The target is a DUF4365 domain-containing protein from Pseudomonadota.

Target sequence: MKDHFSTILEYAKVYEAMEILQRREGALLPIGDQKTGVIAEFYARLFAAEKFPSAELIYGTPSEHAWDITVRRVGQPDHKIQVKAVSAHSTTSRVSPIHPGWHELYLMRLDKKLWPEGFWILSAKQATWSAQKLGASTMPRSSGSGSVAFKGAEDNLPLLLSVLNAARG

Starting nanobody, numbered sequentially along the chain: EVQLVESGGGLVQPGGSLRLSCAASGRTALRFAMGWFRQAPGQEREFVALIAPSGIGTDYSDSAKGRFTISRDNAKNTVYLQMNSLKPEDTGVYFCAAKDILSFKVDYWGQGTQVTVSS

Structure prediction before any mutation:
């Protein structure tokens, strides 16, 4: 039913609490937001499942793939999605390096409750650098693309929210 | 449990049109991707089209692209396949399918409706 989605929302609440504790003045806890990527990838999986309803979605493996989601459809080449995310808890809007091999790049901003507040999709065809490694780069914002590398990325936040709200029920 | 009932099949001349309907009933039917597969005599069942629960995404086989349009009316729990420019090779039994969006296999099948394209 809705148990898996509700579980992810509770998971996000735990991470929000951890981020708040880590940022508190004088706290002994290490600063980090490595769980942001896990939550963002879950949202991206739901979006991809809606965008490609006939696909078998294959998620990250122990292999050394440079992407997070493989979209496999009968009679079509595999379509590869890399997901990058930042949260409002981070002191920077820079995403980790992006390795080549992807066909779509999903760029996501999460708010302090780890809910999406920004979502952009950049096609490898639109990015002249897509065959190359891109170093750490500033995530888009509602006011602009961030890094010039992400110029032309298309705002898909309304569609993502539609998908997530339907899943939430 | 989801039950799927197809309708709208029939005999049509090449170049003609048909509209297939699939009424879904049962618990949480609206949460499934829905669509059609078809099977010609002596052939394996092949993918034709699927539409996401939200209607945002659609997928078509190469043979269906440009000629067939899938849509859904979630208020009626019904999915439609508008088939235009029909060809004799479109002949077969068309099965409604429902698939959990995160599954890689069809979870439920209808009983099928015959489409025959013949002069």
């Amino acid at each position: 039913m809705k148990d898996h989605f509700s579980t992810i929302l509770e998971y996000a609440k735990v991470y929000e609490a951890m981020e708040i504790l880590q940022r508190r003045e004088g706290a002994l806890l290490p600063i980090g937001d490595q769980k942001t990527g896990v939550i963002a990838e879950f949202y991206a999986r739901l979006f991809a499942a809606e965008k490609f309803p006939s696909a078998e979605l294959i998620y990250g493996t122990p292999s050394e793939h440079a992407w997070d989601i493989t979209v496999r459809r009968v009679g079509q080449p595999d379509h590869k999605i890399q997901v990058k995310a930042v949260s409002a808890h981070s002191t920077t809007s820079r995403v980790s390096p992006i390795h080549p091999g992807w066909h779509e790049l999903y760029l996501m901003r999460l708010d302090k409750k780890l809910w999406p507040e920004g979502f952009w999709i950049l096609s490898a065809k639109q990015a002249t650098w897509s065959a190359q490694k891109l170093g750490a780069s500033t995530m888009p914002r509602s006011s602009g693309s961030g890094s010039v590398a992400f110029k032309g990325a298309e705002d898909n936040l309304p569609l993502l929210l539609s998908v997530l709200n339907a899943a939430r029920g | 449990e989801v039950q799927l009932v197809e309708s709208g099949g029939g005999l049509v001349q090449p170049g003609g049109s048909l509209r297939l309907s699939c009424a879904a009933s049962g618990r949480t039917a609206l949460r499934f991707a829905m669509g059609w597969f078809r099977q010609a005599p002596g052939q394996e069942r092949e993918f034709v089209a699927l539409i996401a629960p939200s209607g945002i995404g659609t997928d078509y086989s190469d043979s269906a692209k440009g000629r067939f349009t899938i849509s859904r009316d979630n208020a009626k729990n019904t999915v439609y396949l508008q088939m235009n420019s029909l060809k004799p090779e479109d002949t077969g039994v068309y099965f409604c399918a429902a698939k959990d969006i995160l599954s890689f296999k069809v979870d439920y099948w209808g009983q099928g409706t015959q489409v025959t394209v013949s002069s």

All structures here are computed rather than measured, so every effect on binding is a prediction.

## Variant 1: R31D, S54R, T58W

In the binder's CDR1, R31 grazes target M1 and K2. In CDR2, S54 hydrogen-bonds to target E50, while T58 brushes target K51 and P53. The variant ranks about the same as the start. R54 forms a salt bridge with E50 and reaches target S162 and A166, but D31 and W58 engage little. The salt bridge may simply compensate for the lost hydrogen bonds.

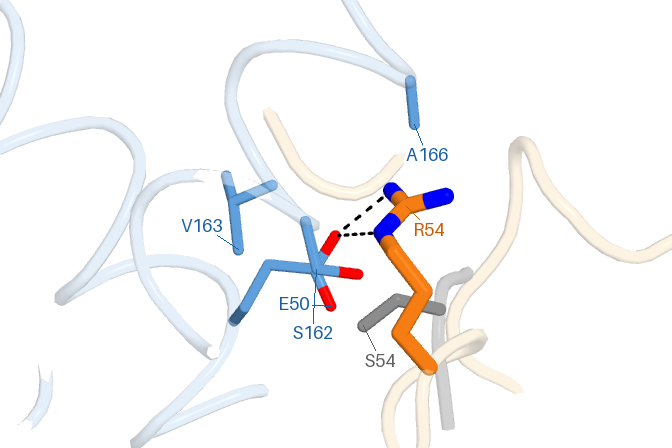
S54R beside target E50, S162, V163 and A166, with the old side chain gray, the new one orange and target residues blue. These views use one predicted model apiece and draw its polar contacts as dashes; only those that persist from model to model count as bonds in the text.

## Variant 2: L30S, I101A

Binder L30 in CDR1 has no stable contact, whereas I101 in CDR3 rests on target A49 and E50. This pair ranks worse. S30 remains unengaged and A101 only skims A49, so lost packing may contribute, although neither mutation is tested alone.

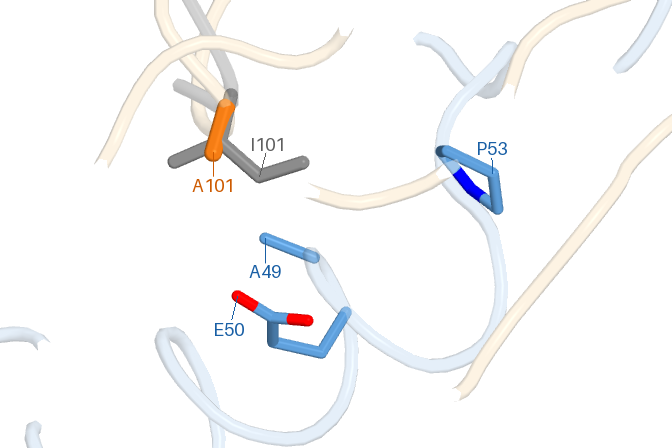
I101A with target A49, E50 and P53.

## Variant 3: A52W, K99F, L102F

Binder A52 in CDR2 lies against target E50 and P53. In CDR3, K99 hydrogen-bonds to the backbone of that proline, and L102 touches target L46. The result ranks far worse, with no reliable binding pose. Three aromatic rings may be too bulky, especially tryptophan in an alanine's space.

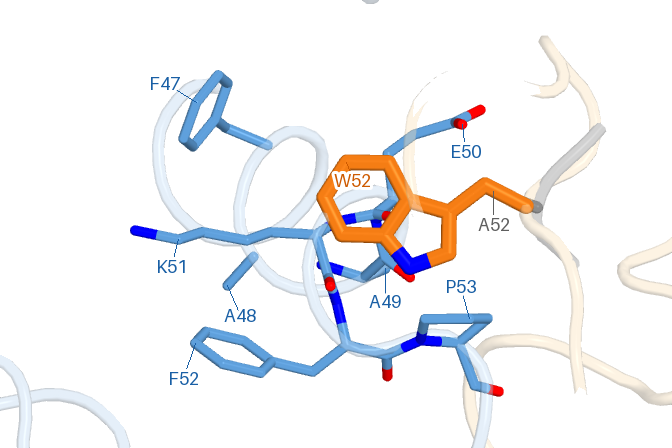
A52W laid onto the earlier design's pose, near target residues F47 through P53.

## Variant 4: L50M, D59S, L102Y

In the binder's CDR2, L50 contacts target P53 and S54, while D59 hydrogen-bonds to target S54 and forms a salt bridge with target R73. L102 again gives up its place on target L46 to an aromatic residue. The variant ranks far worse and cannot be placed confidently. Losing the aspartate's charge is one plausible cause among the three changes.

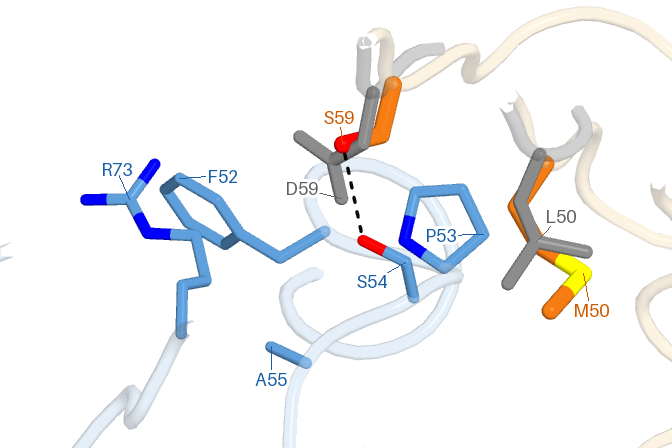
D59S and L50M near target P53, S54 and R73.

## Variant 5: I56A, T58S

Both mutations shrink CDR2 side chains: I56 leans on target L159, and T58 lightly touches target K51 and P53. Together they rank far worse, leaving the pose uncertain. This version of the loop may depend on the isoleucine's hydrophobic contact, but T58S could also matter.

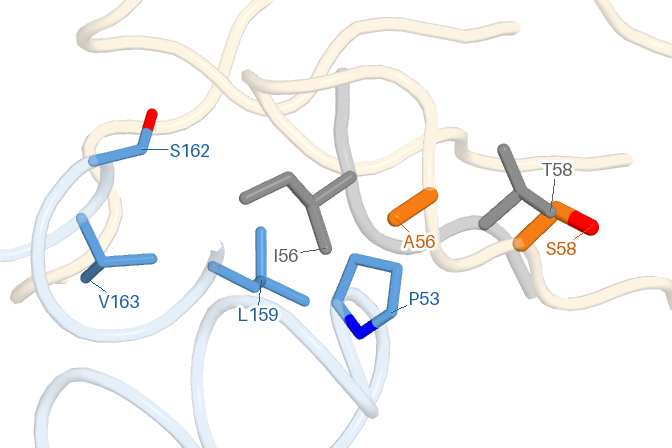
I56A and T58S with target P53, L159, S162 and V163.

## Variant 6: R31N, P53A, I101A

Binder R31 grazes target M1 and K2, binder P53 in CDR2 brushes target E50, and I101 covers target A49 and E50. The ranking is essentially unchanged. N31 and A101 make only faint contacts, but A53 bonds to E50 through its backbone. Alanine has the amide hydrogen that proline lacks, which may offset the reduced packing at 101.

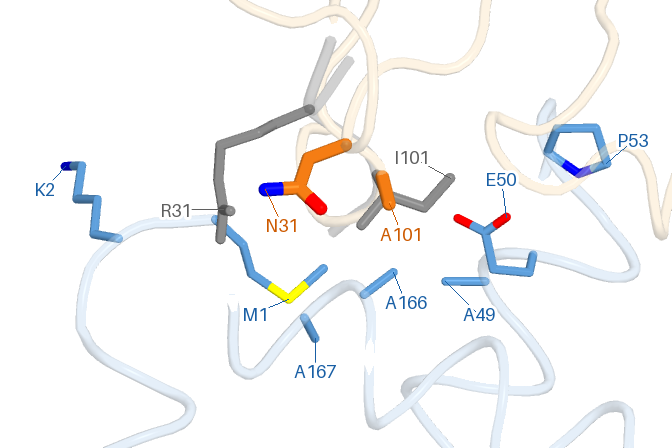
I101A and R31N with target M1, A49, E50 and A167.

## Variant 7: D59N, L102I

These substitutions preserve size at binder D59, which engages target S54 and R73, and at L102, which sits on target L46. The design ranks far worse, and no dependable pose emerges. Asparagine cannot form the salt bridge and isoleucine branches differently from leucine, so either charge or shape could be responsible.

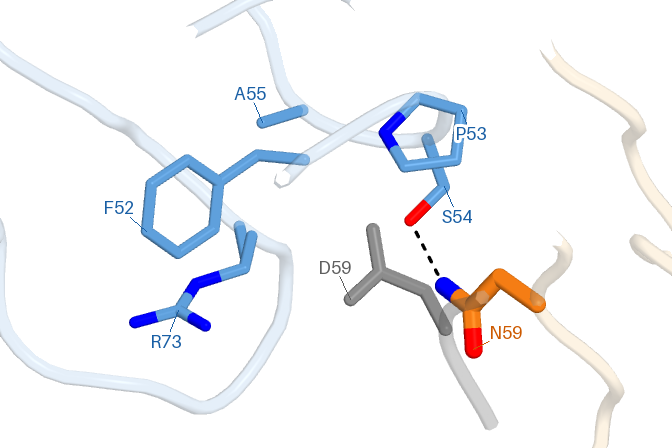
D59N beside target P53, S54 and R73.

## Variant 8: A52G, S54V

Binder A52 presses on target E50 and P53, and binder S54 bonds to E50 through both side chain and backbone. This variant ranks better and becomes the best design so far.

V54 keeps the backbone bond and packs against target E50, S162 and V163, while G52 makes only light contact. The backbones of binder G55 and I56 now bond to E50 too, although G57 loses its bond. Glycine probably lets the loop settle around the glutamate while valine covers the neighboring helix, but their contributions cannot be separated.

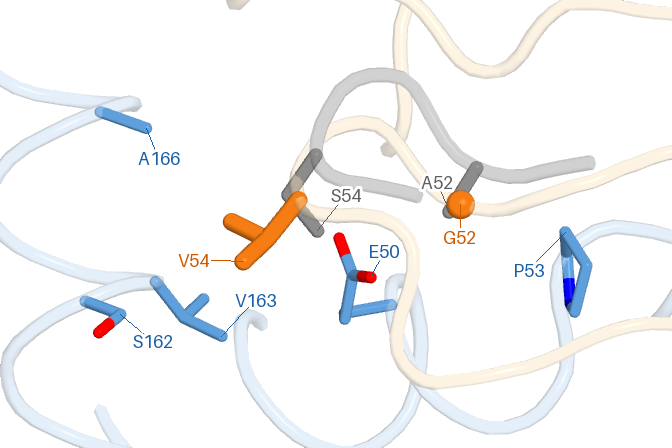
S54V and A52G with target E50, P53, S162 and V163.

## Variant 9: R31N, A33I

With A52G and S54V carried forward, CDR1 residue R31 skims target M1 and A166, and nearby A33 skims target P53. Replacing both leaves the ranking about level. N31 bonds to the backbone of target A167, and I33 packs on the proline. Losses elsewhere, including binder K99's hydrogen bond, may cancel these gains.

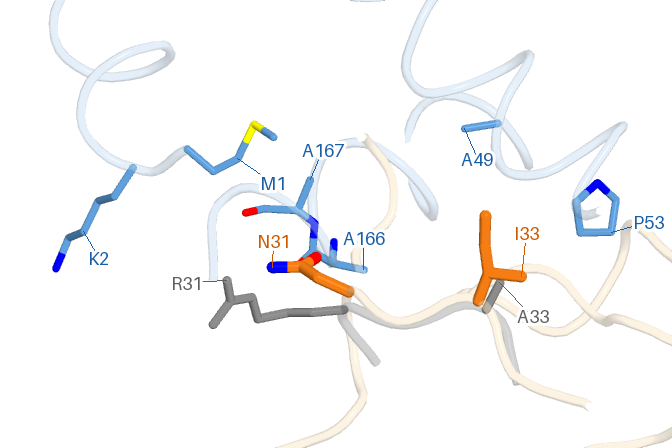
R31N and A33I near target A49, P53, A166 and A167.

## Variant 10: I56A, G57S, F104S

Binder I56 contacts target E50 and L159, G57 lightly touches target E50, K51 and P53, and F104 in CDR3 lies on target E56. The variant ranks on a par with the best design so far. A56 retains both contacts and its backbone bond, S57 meets K51, and S104 largely lets go of E56. Unlike in variant 5, alanine at 56 is tolerated, perhaps because V54 now helps hold the loop.

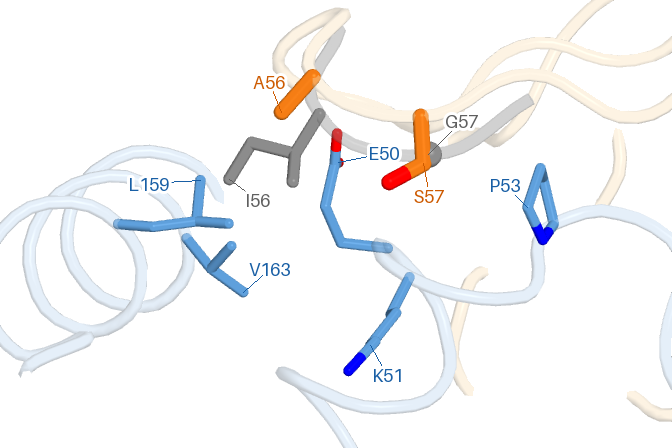
I56A and G57S with target E50, K51 and L159.

## Variant 11: A33I, G57S

Binder A33 and G57 both graze target P53, with G57 also near target E50 and K51. Enlarging them ranks worse. I33 packs on target A49 and P53, and S57 bonds to E50, but binder I56 loses its packing and D59 loses its salt bridge to target R73. The serine may shift CDR2 in this setting, trading established contacts for new ones.

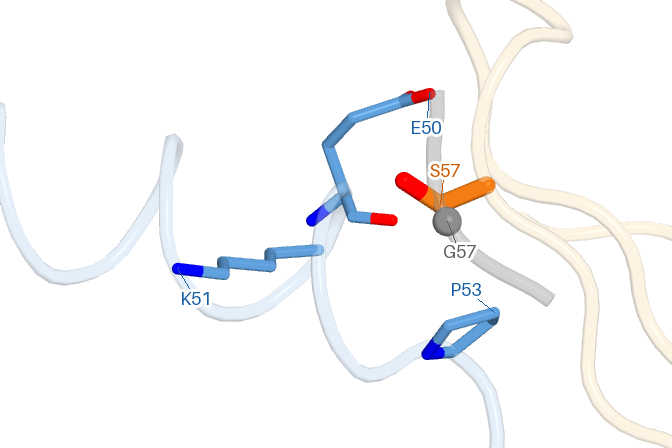
G57S beside target E50, K51 and P53.

## Variant 12: L30S, P53A, G57S

Binder L30 brushes target A166, binder P53 rests on target E50, and G57 sits loosely by target E50, K51 and P53. This combination also ranks worse. S30 stays peripheral, A53 bonds to E50 and S57 to the backbone of K51, while binder I101 slips off target A49. The contacts offer no clear explanation, but extra hydrogen bonds evidently do not guarantee a gain.

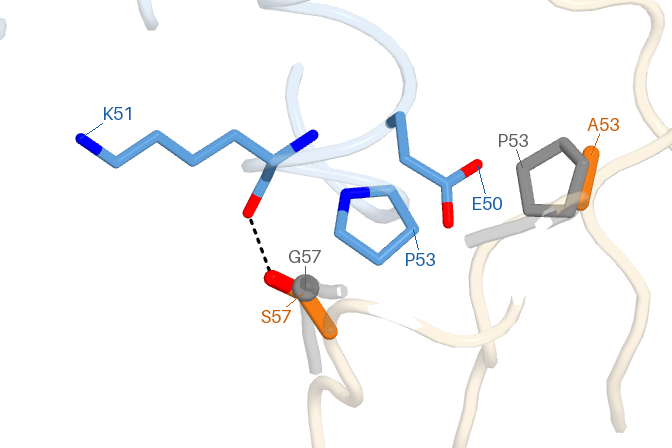
G57S and P53A with target E50, K51 and P53.

## Variant 13: G52A, G55D, I56L

In CDR2, G52 skims target E50 and P53, the backbones of G55 and I56 bond to E50, and I56 touches target L159. The variant ranks far worse. The restored A52 packs as it originally did, but both backbone bonds vanish, and L56 leaves L159 for target F47, E50 and K51. An aspartate near the glutamate may be repelled, and losing two glycines may distort the turn.

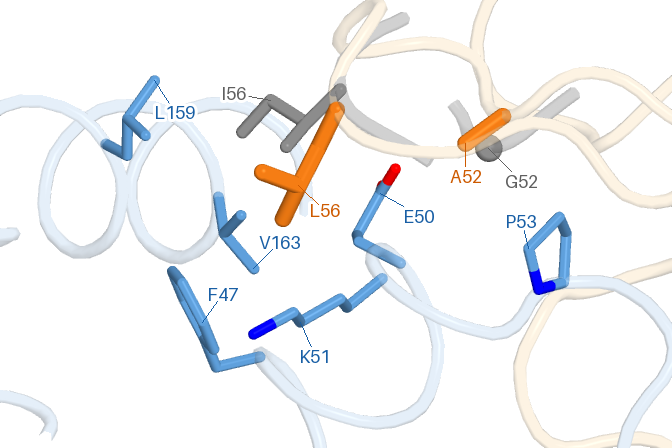
I56L and G52A near target F47, E50, K51 and L159.

## Variant 14: A33I, I56V, F104R

Binder A33 grazes target P53, I56 contacts target E50 and L159, and F104 rests on target E56. The variant ranks better, so all three mutations are carried forward.

I33 packs on target A49 and P53. The smaller V56 keeps its backbone bond to E50 and its contact with L159, while R104 merely brushes target L57. Binder V54 now reaches L159 too, and G57 bonds to E50, though K99 loses its bond. A snugger CDR2 may explain the gain. A33I brought no improvement in variants 9 and 11, so any benefit from it seems to depend on its companions.

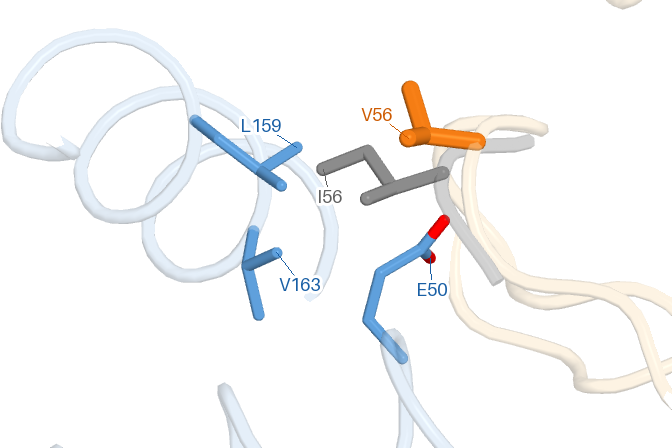
I56V with target E50, L159 and V163.

## Variant 15: I33L, G57I

Binder I33 covers target A49 and P53, and G57 offers its backbone to target E50. Against the new best design, this pair ranks far worse and yields no trustworthy pose. A branched side chain at 57 probably crowds a spot where even serine never came with a gain, though I33L may share the blame.

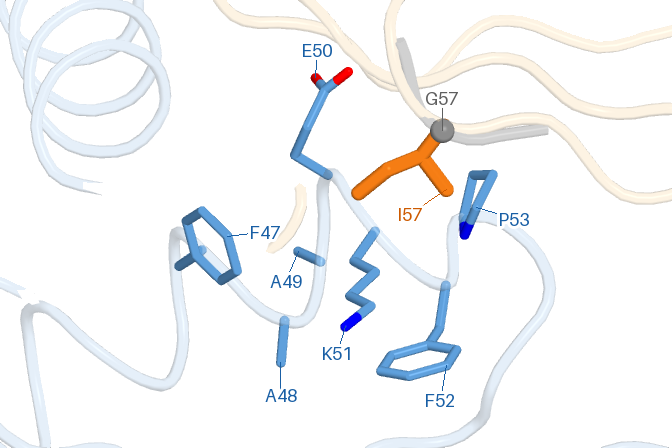
G57I laid onto the earlier design's pose, near target residues F47 through P53.

## Variant 16: L50K, D59S, K99V

Binder L50 and D59 both contact target P53 and S54, D59 pairs with target R73, and K99 only grazes target P53 and A55. The outcome is a worse ranking. K50 preserves the packing and V99 disengages, while S59 keeps a hydrogen bond to S54 but no salt bridge. New bonds from binder R104 to the target backbone apparently fail to compensate.

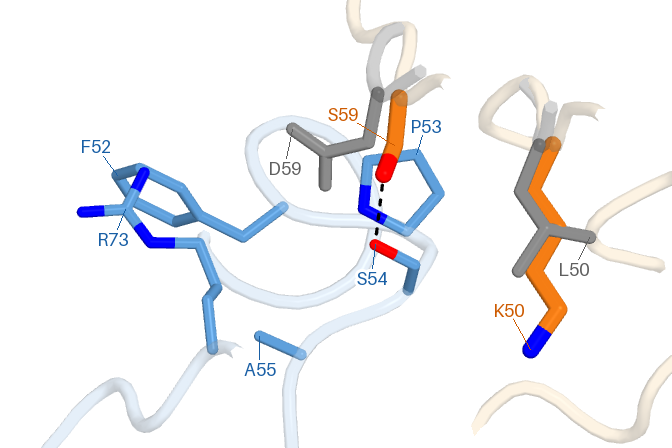
D59S and L50K beside target P53, S54 and R73.

## Variant 17: L50S, T58L, D59R

Binder L50 lies on target P53 and S54, T58 brushes target K51 and P53, and D59 bonds to target S54 and R73. This variant ranks far worse. S50 packs only on the proline and L58 adds little. R59 still bonds to S54, but replaces the salt bridge with a positive charge that likely repels R73.

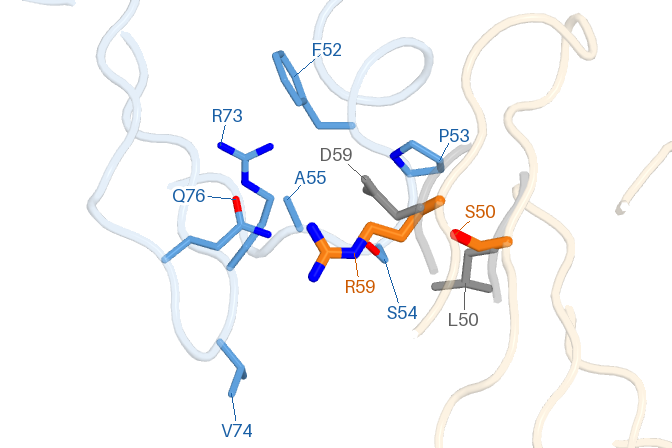
D59R and L50S with target P53, S54 and R73.

## What the predictions favor

The best design overall is variant 14, which carries A33I, A52G, S54V, I56V and F104R. It ranks far better than the start, with a confidently predicted interface.

Final sequence: EVQLVESGGGLVQPGGSLRLSCAASGRTALRFIMGWFRQAPGQEREFVALIGPVGVGTDYSDSAKGRFTISRDNAKNTVYLQMNSLKPEDTGVYFCAAKDILSRKVDYWGQGTQVTVSS

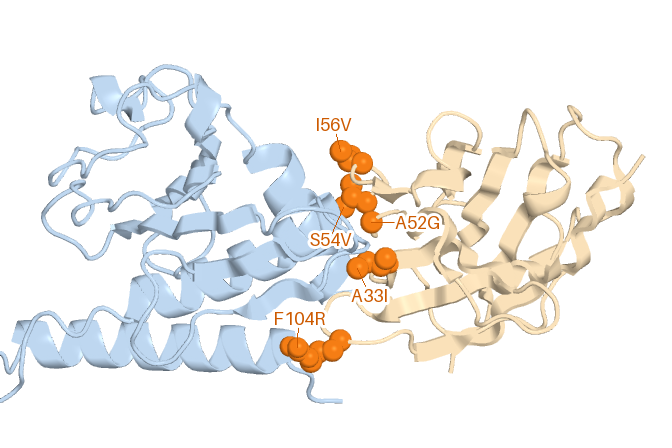
The final complex, with the target pale blue, the binder pale orange and side chains that differ from the start as orange spheres.

The predictions favor a compact CDR2 that wraps target E50 in backbone hydrogen bonds from binder positions 54 to 57. Glycines at 52, 55 and 57 suit this turn, while valines at 54 and 56 cover the helical patch of target L159, S162 and V163.

The target's P53–S54 loop is met by binder I33, L50 and framework F47, with D59 bonding to target S54 and R73. Binder I101 and L102 supply aliphatic packing on target L46 and A49. Every variant replacing D59 or L102 ranks worse, though always alongside other mutations. Binder positions 31 and 104 appear more permissive.

The modelled interface argues against bulk at 52 or 57, an acid at 55, aromatic residues at 102, and a neutral or positive residue at 59. It also argues against adding hydrogen bonds at the expense of existing packing or the salt bridge to target R73.